# Substitutions in a minibinder against a Helicobacter radical SAM protein

The target is a radical SAM protein from Helicobacter sp., possibly a single domain of it: MHSRWDSVYKTQFFEDRRLYNLSMQWNVVKDSYFKYPREIWIALLNTCNTNCLFCPWFGFSLSKTLRNDYFKTDKKIATAQVENILQYAGKARAKCIFSGPGDPLLDERLGNFVKHAKEYGVSSVEIATNGVLLTPKKFLELVISGVDSWVISVLFTKETYERCEEGFFEVFKQNLIEIAKLIESLKPSLSIHFAIMYEEHRMVEMLVFWNRIVSLSHRIKVTSSCCTGCAGANGEYVD

The starting minibinder is: MSLEEILQRLIDSVDGDVLQIIAGAASEDHLIVTILIRDPDDPDRYAAARVYELDVNTGEATLLREIRR

Predicted complex (target, then binder):
């Protein structure tokens, strides 16, 4: 049974950890289908320090009934169960993503979970956050613990942040400026990504605004998404 | 049975290429596990999402919802 994947595996050195991880993910050695997931996303908790009306996690955004029930009570994965999921992710050589619903930076256990995920052999560790709690100190501590990739979900404008709490945007902006300076001295493989969410009629405003901030470092990558579904899903950003 | 074995059995029960697993809390002994199944004709999309409540001790998985595209 020969496929385009056979040539990749035949040229790989199985003793090398990178080559071992690729071999396990493609499972070609056992002549079977790919059995391991490529990514494992973990929502440690369901609480958040912002009131983002357009947060579409776990397919919960596809069912308002399920989403409403999930948020009725505060939920947190037990430490032992997170450790078991991380061990599985390590065996699978999967990418591990700490994400929402909820913001992972609210979980005081996060640093230890990042460290353990790396020790278990996950292919990379990513944190997806709204960045409000992402101080330069917290950022550096988590990078040292083993974070490989950051996705910072930015809100539309200063007004959005100020509606949540007066002064939020200025603190957030200063934190990002300091993080951009820190990045310059950190390993080149560290990835930092701004995921900009905008409504179509505000696209130019949002992109111009955020581009001024993200241009402080060439290492900060930006993607943008039109969020017409966000407006439709919750109806209003005016609240 | 370990949670690793439970998760792998759940994945193996799915007909298709599992793209992602999304784990969240339900209770002390239960997880909400969402499995995204790749669309073989469009690698940037999933063909289905299945949401389970998973007993971490027994491995019992109750299908709560399936969303197909």
């Amino acid at each position: 049974m020969h496929s385009r994947w056979d040539s990749v595996y035949k040229t790989q050195f199985f003793e090398d950890r990178r080559l071992y991880n690729l071999s396990m993910q493609w499972n070609v050695v056992k002549d079977s289908y790919f059995k391991y997931p490529r990514e494992i996303w973990i929502a440690l908790l369901n609480t958040c320090n912002t009131n983002c009306l357009f947060c579409p996690w776990f397919g919960f955004s596809l069912s308002k009934t399920l989403r409403n029930d999930y948020f009725k009570t505060d939920k947190k994965i037990a430490t032992a169960q997170v450790e078991n999921i991380l061990q599985y992710a390590g065996k699978a050589r999967a990418k591990c993503i700490f994400s929402g619903p909820g913001d992972p930076l609210l979980d005081e256990r996060l640093g230890n979970f990042v460290k353990h995920a790396k020790e278990y052999g996950v292919s990379s560790v990513e944190i997806a956050t709204n960045g409000v709690l992402l101080t330069p100190k917290k950022f550096l501590e988590l990078v040292i613990s083993g974070v490989d990739s950051w996705v910072i979900s930015v809100l539309f404008t200063k007004e959005t942040y100020e509606r949540c709490e007066e002064g939020f945007f200025e603190v957030f902006k200063q934190n990002l400026i300091e993080i951009a300076k820190l990045i310059e001295s950190l390993k080149p493989s560290l990835s930092i990504h701004f995921a900009i969410m905008y409504e179509e009629h505000r696209m130019v405003e949002m992109l111009v605004f955020w581009n001024r901030i993200v241009s402080l470092s060439h290492r900060i990558k930006v993607t943008s998404s039109c969020c017409t579904g966000c407006a439709g899903a919750n109806g209003e950003y005016v609240d | 049975m370990s949670l690793e074995e439970i998760l792998q059995r759940l994945i193996d029960s799915v007909d298709g290429d599992v793209l992602q697993i999304i784990a969240g809390a339900a209770s002390e002994d239960h997880l909400i596990v969402t499995i995204l199944i790749r669309d073989p004709d469009d690698p940037d999309r999933y063909a289905a999402a299945r949401v389970y409540e998973l007993d971490v001790n027994t491995g019992e998985a109750t299908l709560l919802r399936e969303i197909r595209r």

All structures and binding outcomes here are computed predictions, and none comes from an experiment.

## Round 1: E4A

E4A is predicted to be helpful. In the binder's first helix, E4 lies against the target's Y88 and forms a salt bridge with its K91. Alanine keeps only the Y88 contact, so the bridge appears dispensable. The binder also shifts, bringing its L64 against the target's L66. This design becomes the reference, the basis for further substitutions and comparisons.

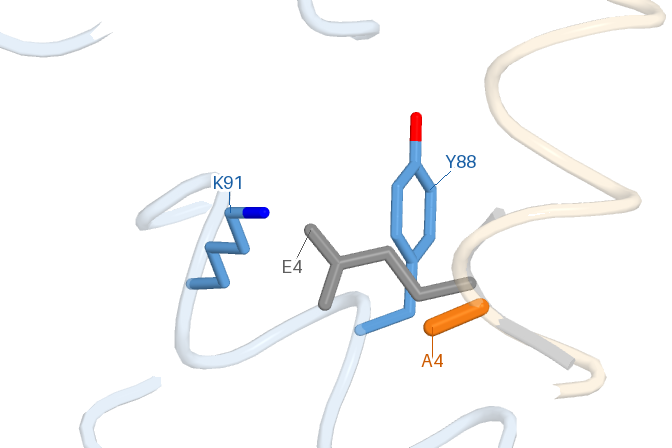
E4A beside the target's Y88 and K91, with the old side chain gray, the new one orange and target residues blue. Throughout, dashed lines are the polar contacts of just the one model drawn; a bond that most other predictions lack is treated as absent in the text.

## Round 2: A25M

Computed binding goes down sharply with A25M. This loop alanine nestles against the target's K75, K76 and I77, probably leaving little room for a longer side chain. The methionine variant has no reliable predicted placement, and A25 stays.

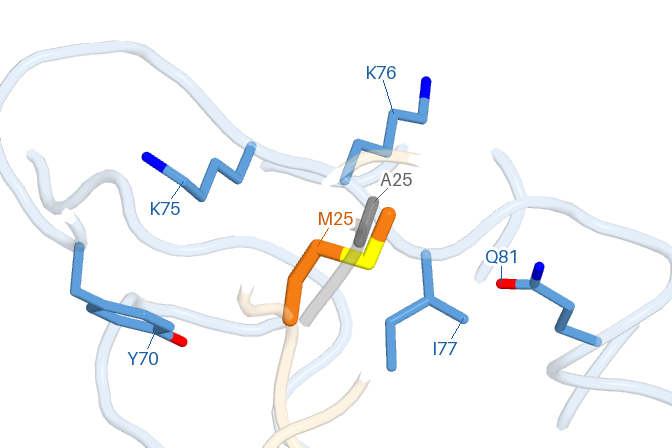
A25M with the target's Y70, K75, K76, I77 and Q81.

## Round 3: G16K

G16K brings a large predicted loss and is dropped. The loop glycine's backbone hydrogen-bonds to the target's K35, whereas lysine finds no lasting partner and the binder shifts. The loop may need glycine's flexibility, or the new positive charge may be unwelcome near K35.

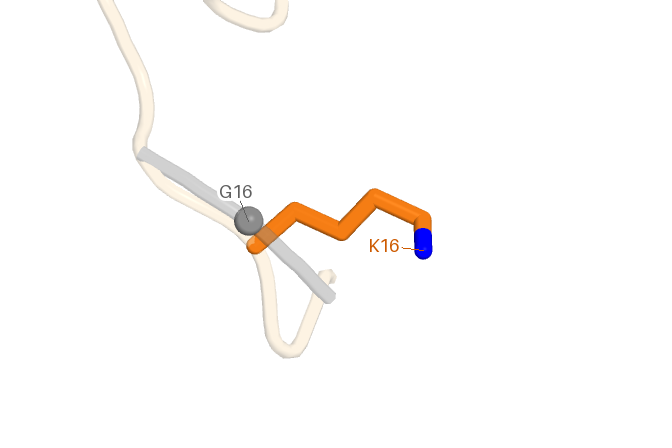
G16K, with the old binder laid onto the new pose and no target residue near enough to draw.

## Round 4: L31R and I67V

Together, L31R and I67V are predicted to be very harmful. On the binder's second strand, L31 rests against the target's I77, while I67 on the fourth strand only grazes the target's F60. No dependable pose emerges, and neither substitution is kept. A charge at a hydrophobic contact is the likelier culprit, though the pair cannot be separated.

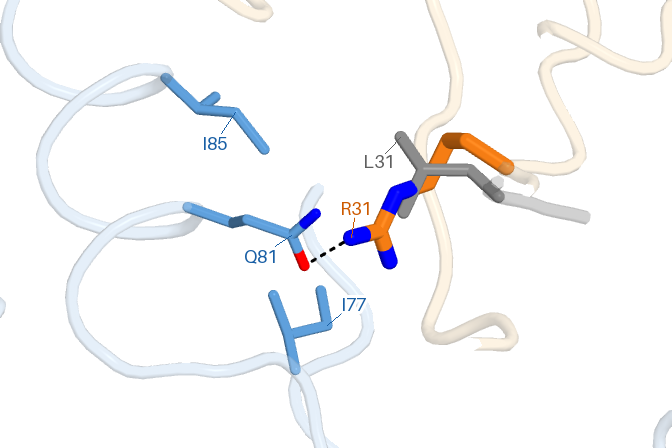
L31R with the target's I77, Q81 and I85.

## Round 5: Q20I

Predicted affinity rises with Q20I, giving a new reference. On the binder's first strand, Q20 touches the target's E39 and W41 and hydrogen-bonds to E39. Isoleucine gives up that bond but keeps both neighbours. Its branched, nonpolar side chain plausibly suits both a strand and a tryptophan ring. The binder shifts and loses its loop's hydrogen bonds to the target's K35, so their loss alone is unlikely to explain round 3.

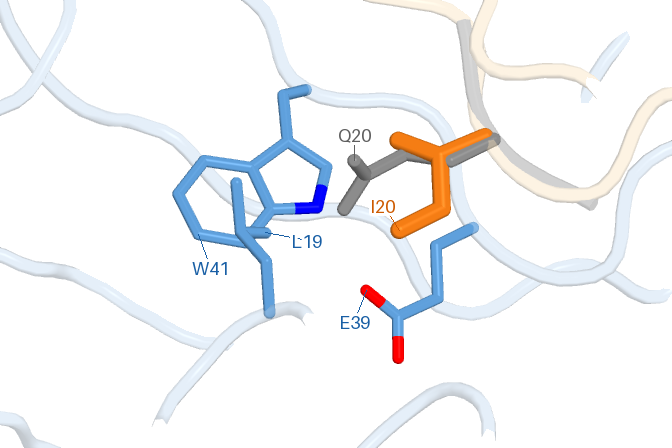
Q20I with the target's L19, E39 and W41, the old binder laid onto the new pose.

## Round 6: I20Q and D44H

Combining I20Q with D44H is predicted to weaken binding greatly, so the reference stands. Q20 recovers its hydrogen bond to the target's E39, and loop position 44, previously without a stable partner, reaches the target's F13. The shifted pose also puts the binder's R38 near the target's R38, where they may repel. Undoing round 5 probably contributes, but the share due to D44H is unknown.

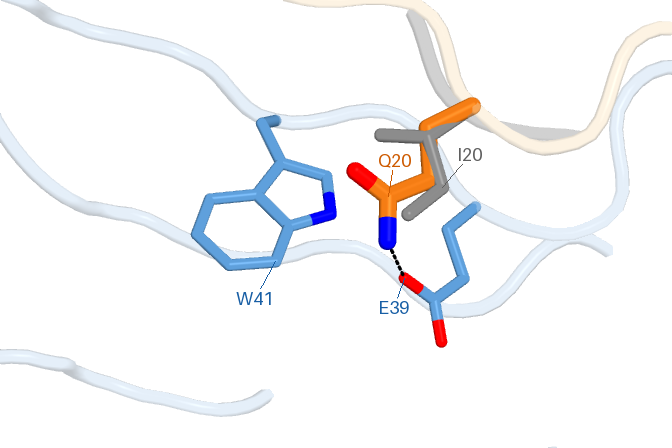
I20Q with the target's E39 and W41, the old binder laid onto the new pose.

## Round 7: I21L and I22E

I21L with I22E yields a predicted gain, and both enter the reference. Like isoleucine, L21 touches the target's P37 and forms backbone hydrogen bonds with its E39 and W41, pairing strand to strand. E22 keeps the contact with the target's W41 and trades one with F58 for a salt bridge to R18. That bridge may help, but so may the new binder contacts with the target's L19 and L22 as the pose moves.

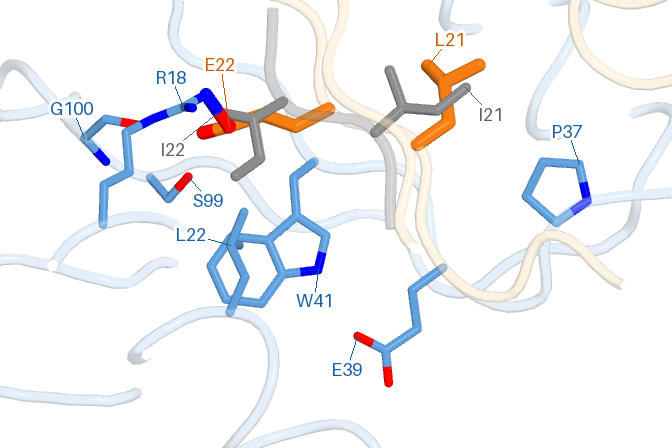
I21L and I22E with the target's R18, L22, P37, E39, W41, S99 and G100.

## Round 8: L7F and R45K

L7F and R45K are predicted to be harmless but bring no clear benefit, and are not kept. The larger helix residue F7 adds the target's I85 to the existing Y88 contact, yet the binder's L3 loses I85 and Q81, perhaps offsetting this. In a loop, K45 gives up arginine's faint contact with the target's W26.

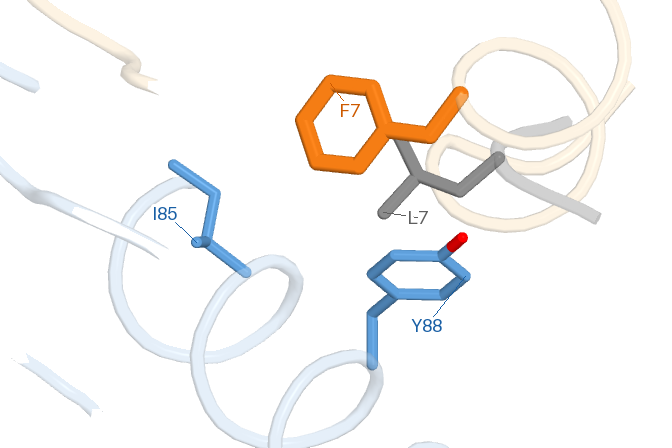
L7F with the target's I85 and Y88.

## Round 9: E22H and G24I

Computed binding goes up with E22H and G24I, which are both carried forward. H22 loses the salt bridge to the target's R18, but lies against W41 and W57 and hydrogen-bonds to S99 and the backbone of G100. Histidine suits such a mixed site because its ring is both aromatic and polar. Further along the strand, I24 settles against the target's A43, W57, Y70 and P101, where glycine made little contact. The binder's loop also regains its bonds to the target's K35. This round alone cannot divide the credit.

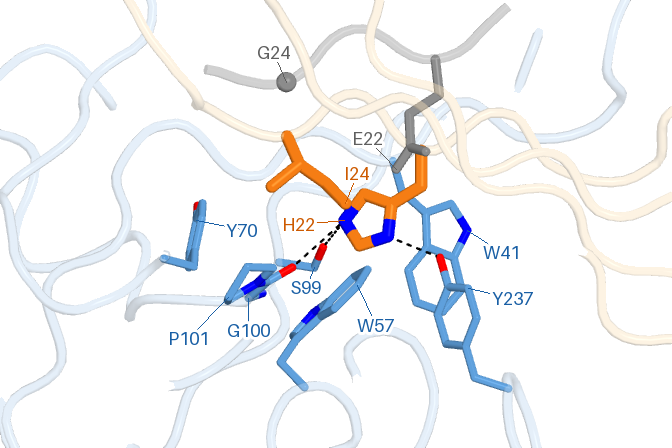
E22H and G24I with the target's W41, W57, Y70, S99, G100, P101 and Y237.

## Round 10: I24S

Predicted affinity holds about level with I24S, and the reference keeps I24. Of isoleucine's target partners, serine retains only Y70. The binder's H22 loses its bond to the target's S99, while new contacts form with the target's I40 and F58. These may compensate, but either way, bulk at position 24 appears optional.

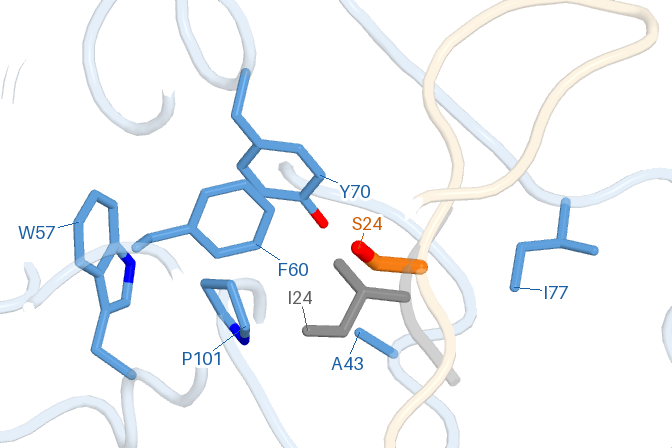
I24S with the target's A43, W57, F60, Y70, I77 and P101.

## Round 11: L21Y and I24E

A large predicted loss follows L21Y with I24E, and both are discarded. Y21 preserves the strand pairing and additionally reaches the target's I40. E24 replaces isoleucine's nonpolar contacts with a salt bridge to the target's R18 and a hydrogen bond to Y70, while the binder's helix loses contacts with the target's K35 and I85. Crowding at 21 or the cost of burying a charge at 24 could be responsible.

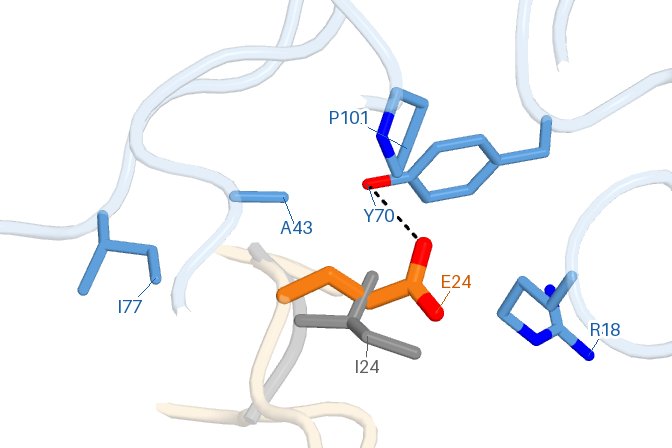
I24E with the target's R18, A43, Y70, I77 and P101, the old binder laid onto the new pose.

## Round 12: V14K and L21F

Predicted affinity falls steeply with V14K and L21F, leaving the reference unchanged. Loop residue K14 loses valine's backbone hydrogen bond to the target's K35. F21, like tyrosine, keeps the strand pairing and adds the target's I40. This echoes both the loop lysine of round 3 and the aromatic ring of round 11, so either substitution could be at fault.

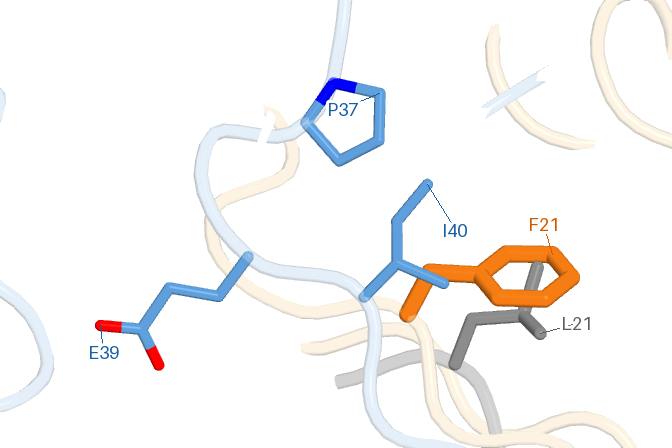
L21F with the target's P37, E39 and I40.

## Round 13: V56L

V56L makes no real difference to computed binding and is not adopted. Either side chain at this loop position leans on the target's Q81, so leucine's extra length finds no new partner.

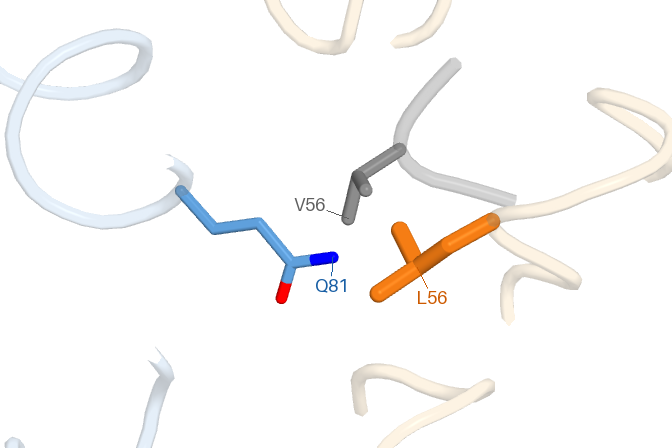
V56L with the target's Q81.

## Round 14: H22L and V56T

The pair H22L and V56T is predicted to weaken binding and is set aside. L22 still touches the target's W41 and W57 but cannot form histidine's hydrogen bonds to S99 and G100. T56 keeps the contact with the target's Q81 and adds a hydrogen bond to it. The lost polar contacts at 22 are a plausible cause, although neither substitution is tested alone.

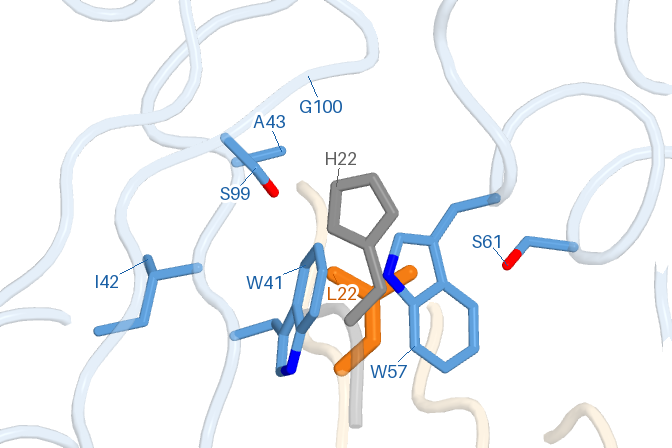
H22L with the target's W41, I42, A43, W57, S61, S99 and G100.

## Round 15: A4D and E28D

With A4D and E28D, computed binding stays much the same, and so does the reference. D4 retains the target's Y88 and restores the salt bridge to K91, while loop residue D28 loses glutamate's marginal contact with the target's Q81. As in round 1, the bridge offers no evident advantage.

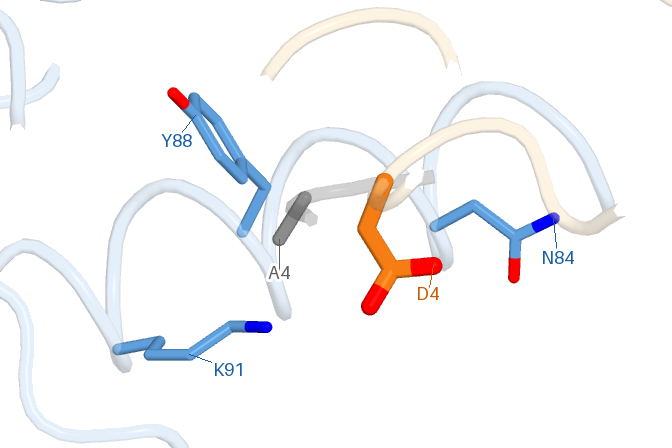
A4D with the target's N84, Y88 and K91.

## Round 16: V18P and L21H

V18P with L21H is predicted to be severely harmful, and neither is retained. The binder's V18 and L21 both touch the target's P37, but the variant cannot be placed with confidence. Proline may distort the loop leading into the paired strand, or histidine may be too polar beside P37.

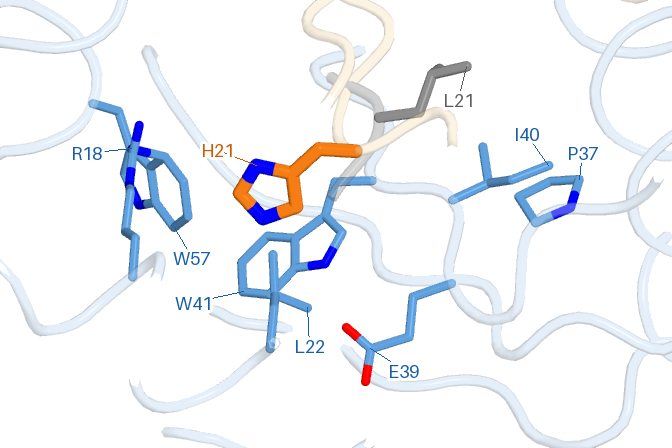
L21H with the target's R18, L22, P37, E39, I40, W41 and W57.

## Round 17: I24P

Computed binding goes down with I24P, so isoleucine stays. Proline loses the target's A43, W57 and P101 and only brushes Y70, K75 and K76 as the binder moves. Since serine is tolerated here, lost bulk is a poor explanation. More likely, proline's constrained backbone, which lacks an amide hydrogen, disturbs the strand.

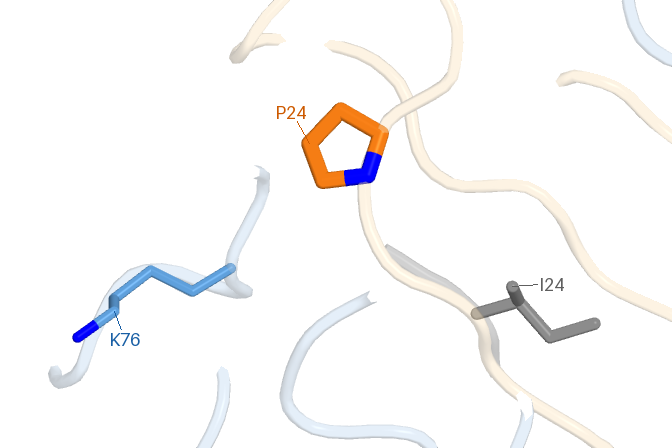
I24P with the target's K76, the old binder laid onto the new pose.

## Round 18: I11V and R65Y

I11V and R65Y are predicted to be harmless, without enough benefit to be kept. The shorter helix residue V11 keeps the target's P37 but loses K35. On the fourth strand, Y65 exchanges glancing contacts with the target's L62 and S63 for one with K64, suggesting a peripheral position.

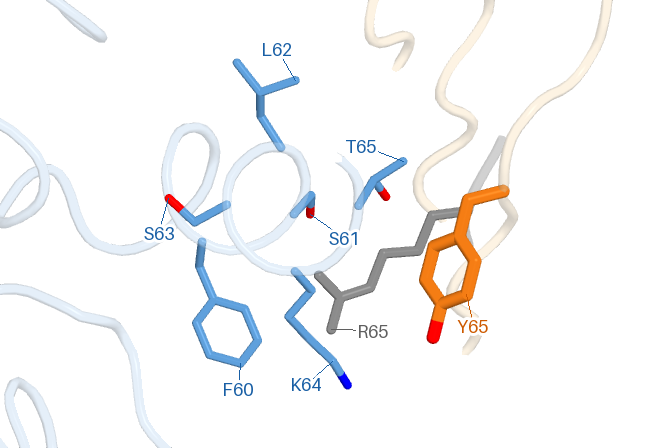
R65Y with the target's F60, S61, L62, S63, K64 and T65.

## The final design

The best design is the reference from round 9, which is predicted to bind far more strongly than the start and has a confidently modelled interface. It carries E4A, Q20I, I21L, I22H and G24I: MSLAEILQRLIDSVDGDVLILHAIAASEDHLIVTILIRDPDDPDRYAAARVYELDVNTGEATLLREIRR

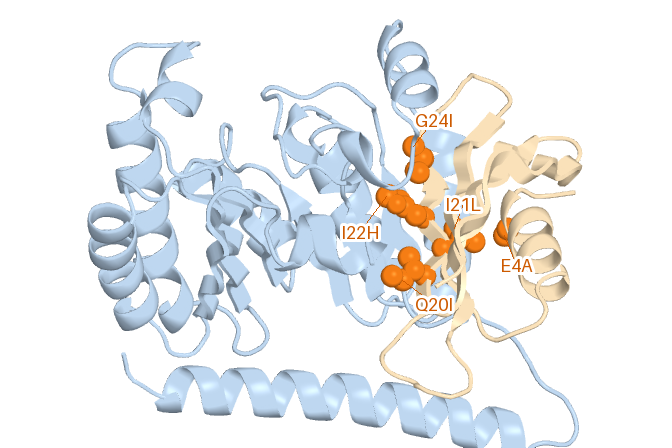
The final complex, with the target pale blue, the binder pale orange and side chains that differ from the start as orange spheres.

## What this target wants from a binder

The predictions favor a binder strand, spanning roughly positions 19 to 25, whose backbone pairs with the target's R38, E39, W41 and A43. Along it, they favor isoleucine at 20 beside the target's W41 and an aliphatic residue at 21 beside P37. At 22, the preferred choice is histidine, which touches the target's tryptophans while hydrogen-bonding to S99 and G100. Position 24 accepts isoleucine or serine, and 25 does best staying small.

The binder's L3, A4, L7 and I11 provide nonpolar helix contacts around the target's I85, Y88 and P37, with no need for a salt bridge to K91. The binder's L31 covers the target's I77.

The predictions most clearly disfavor methionine at 25, lysine at 16 and proline at 24. Rings at 21, lysine at 14, proline at 18, glutamate at 24 and arginine at 31 also warrant caution, though each appears only alongside another substitution.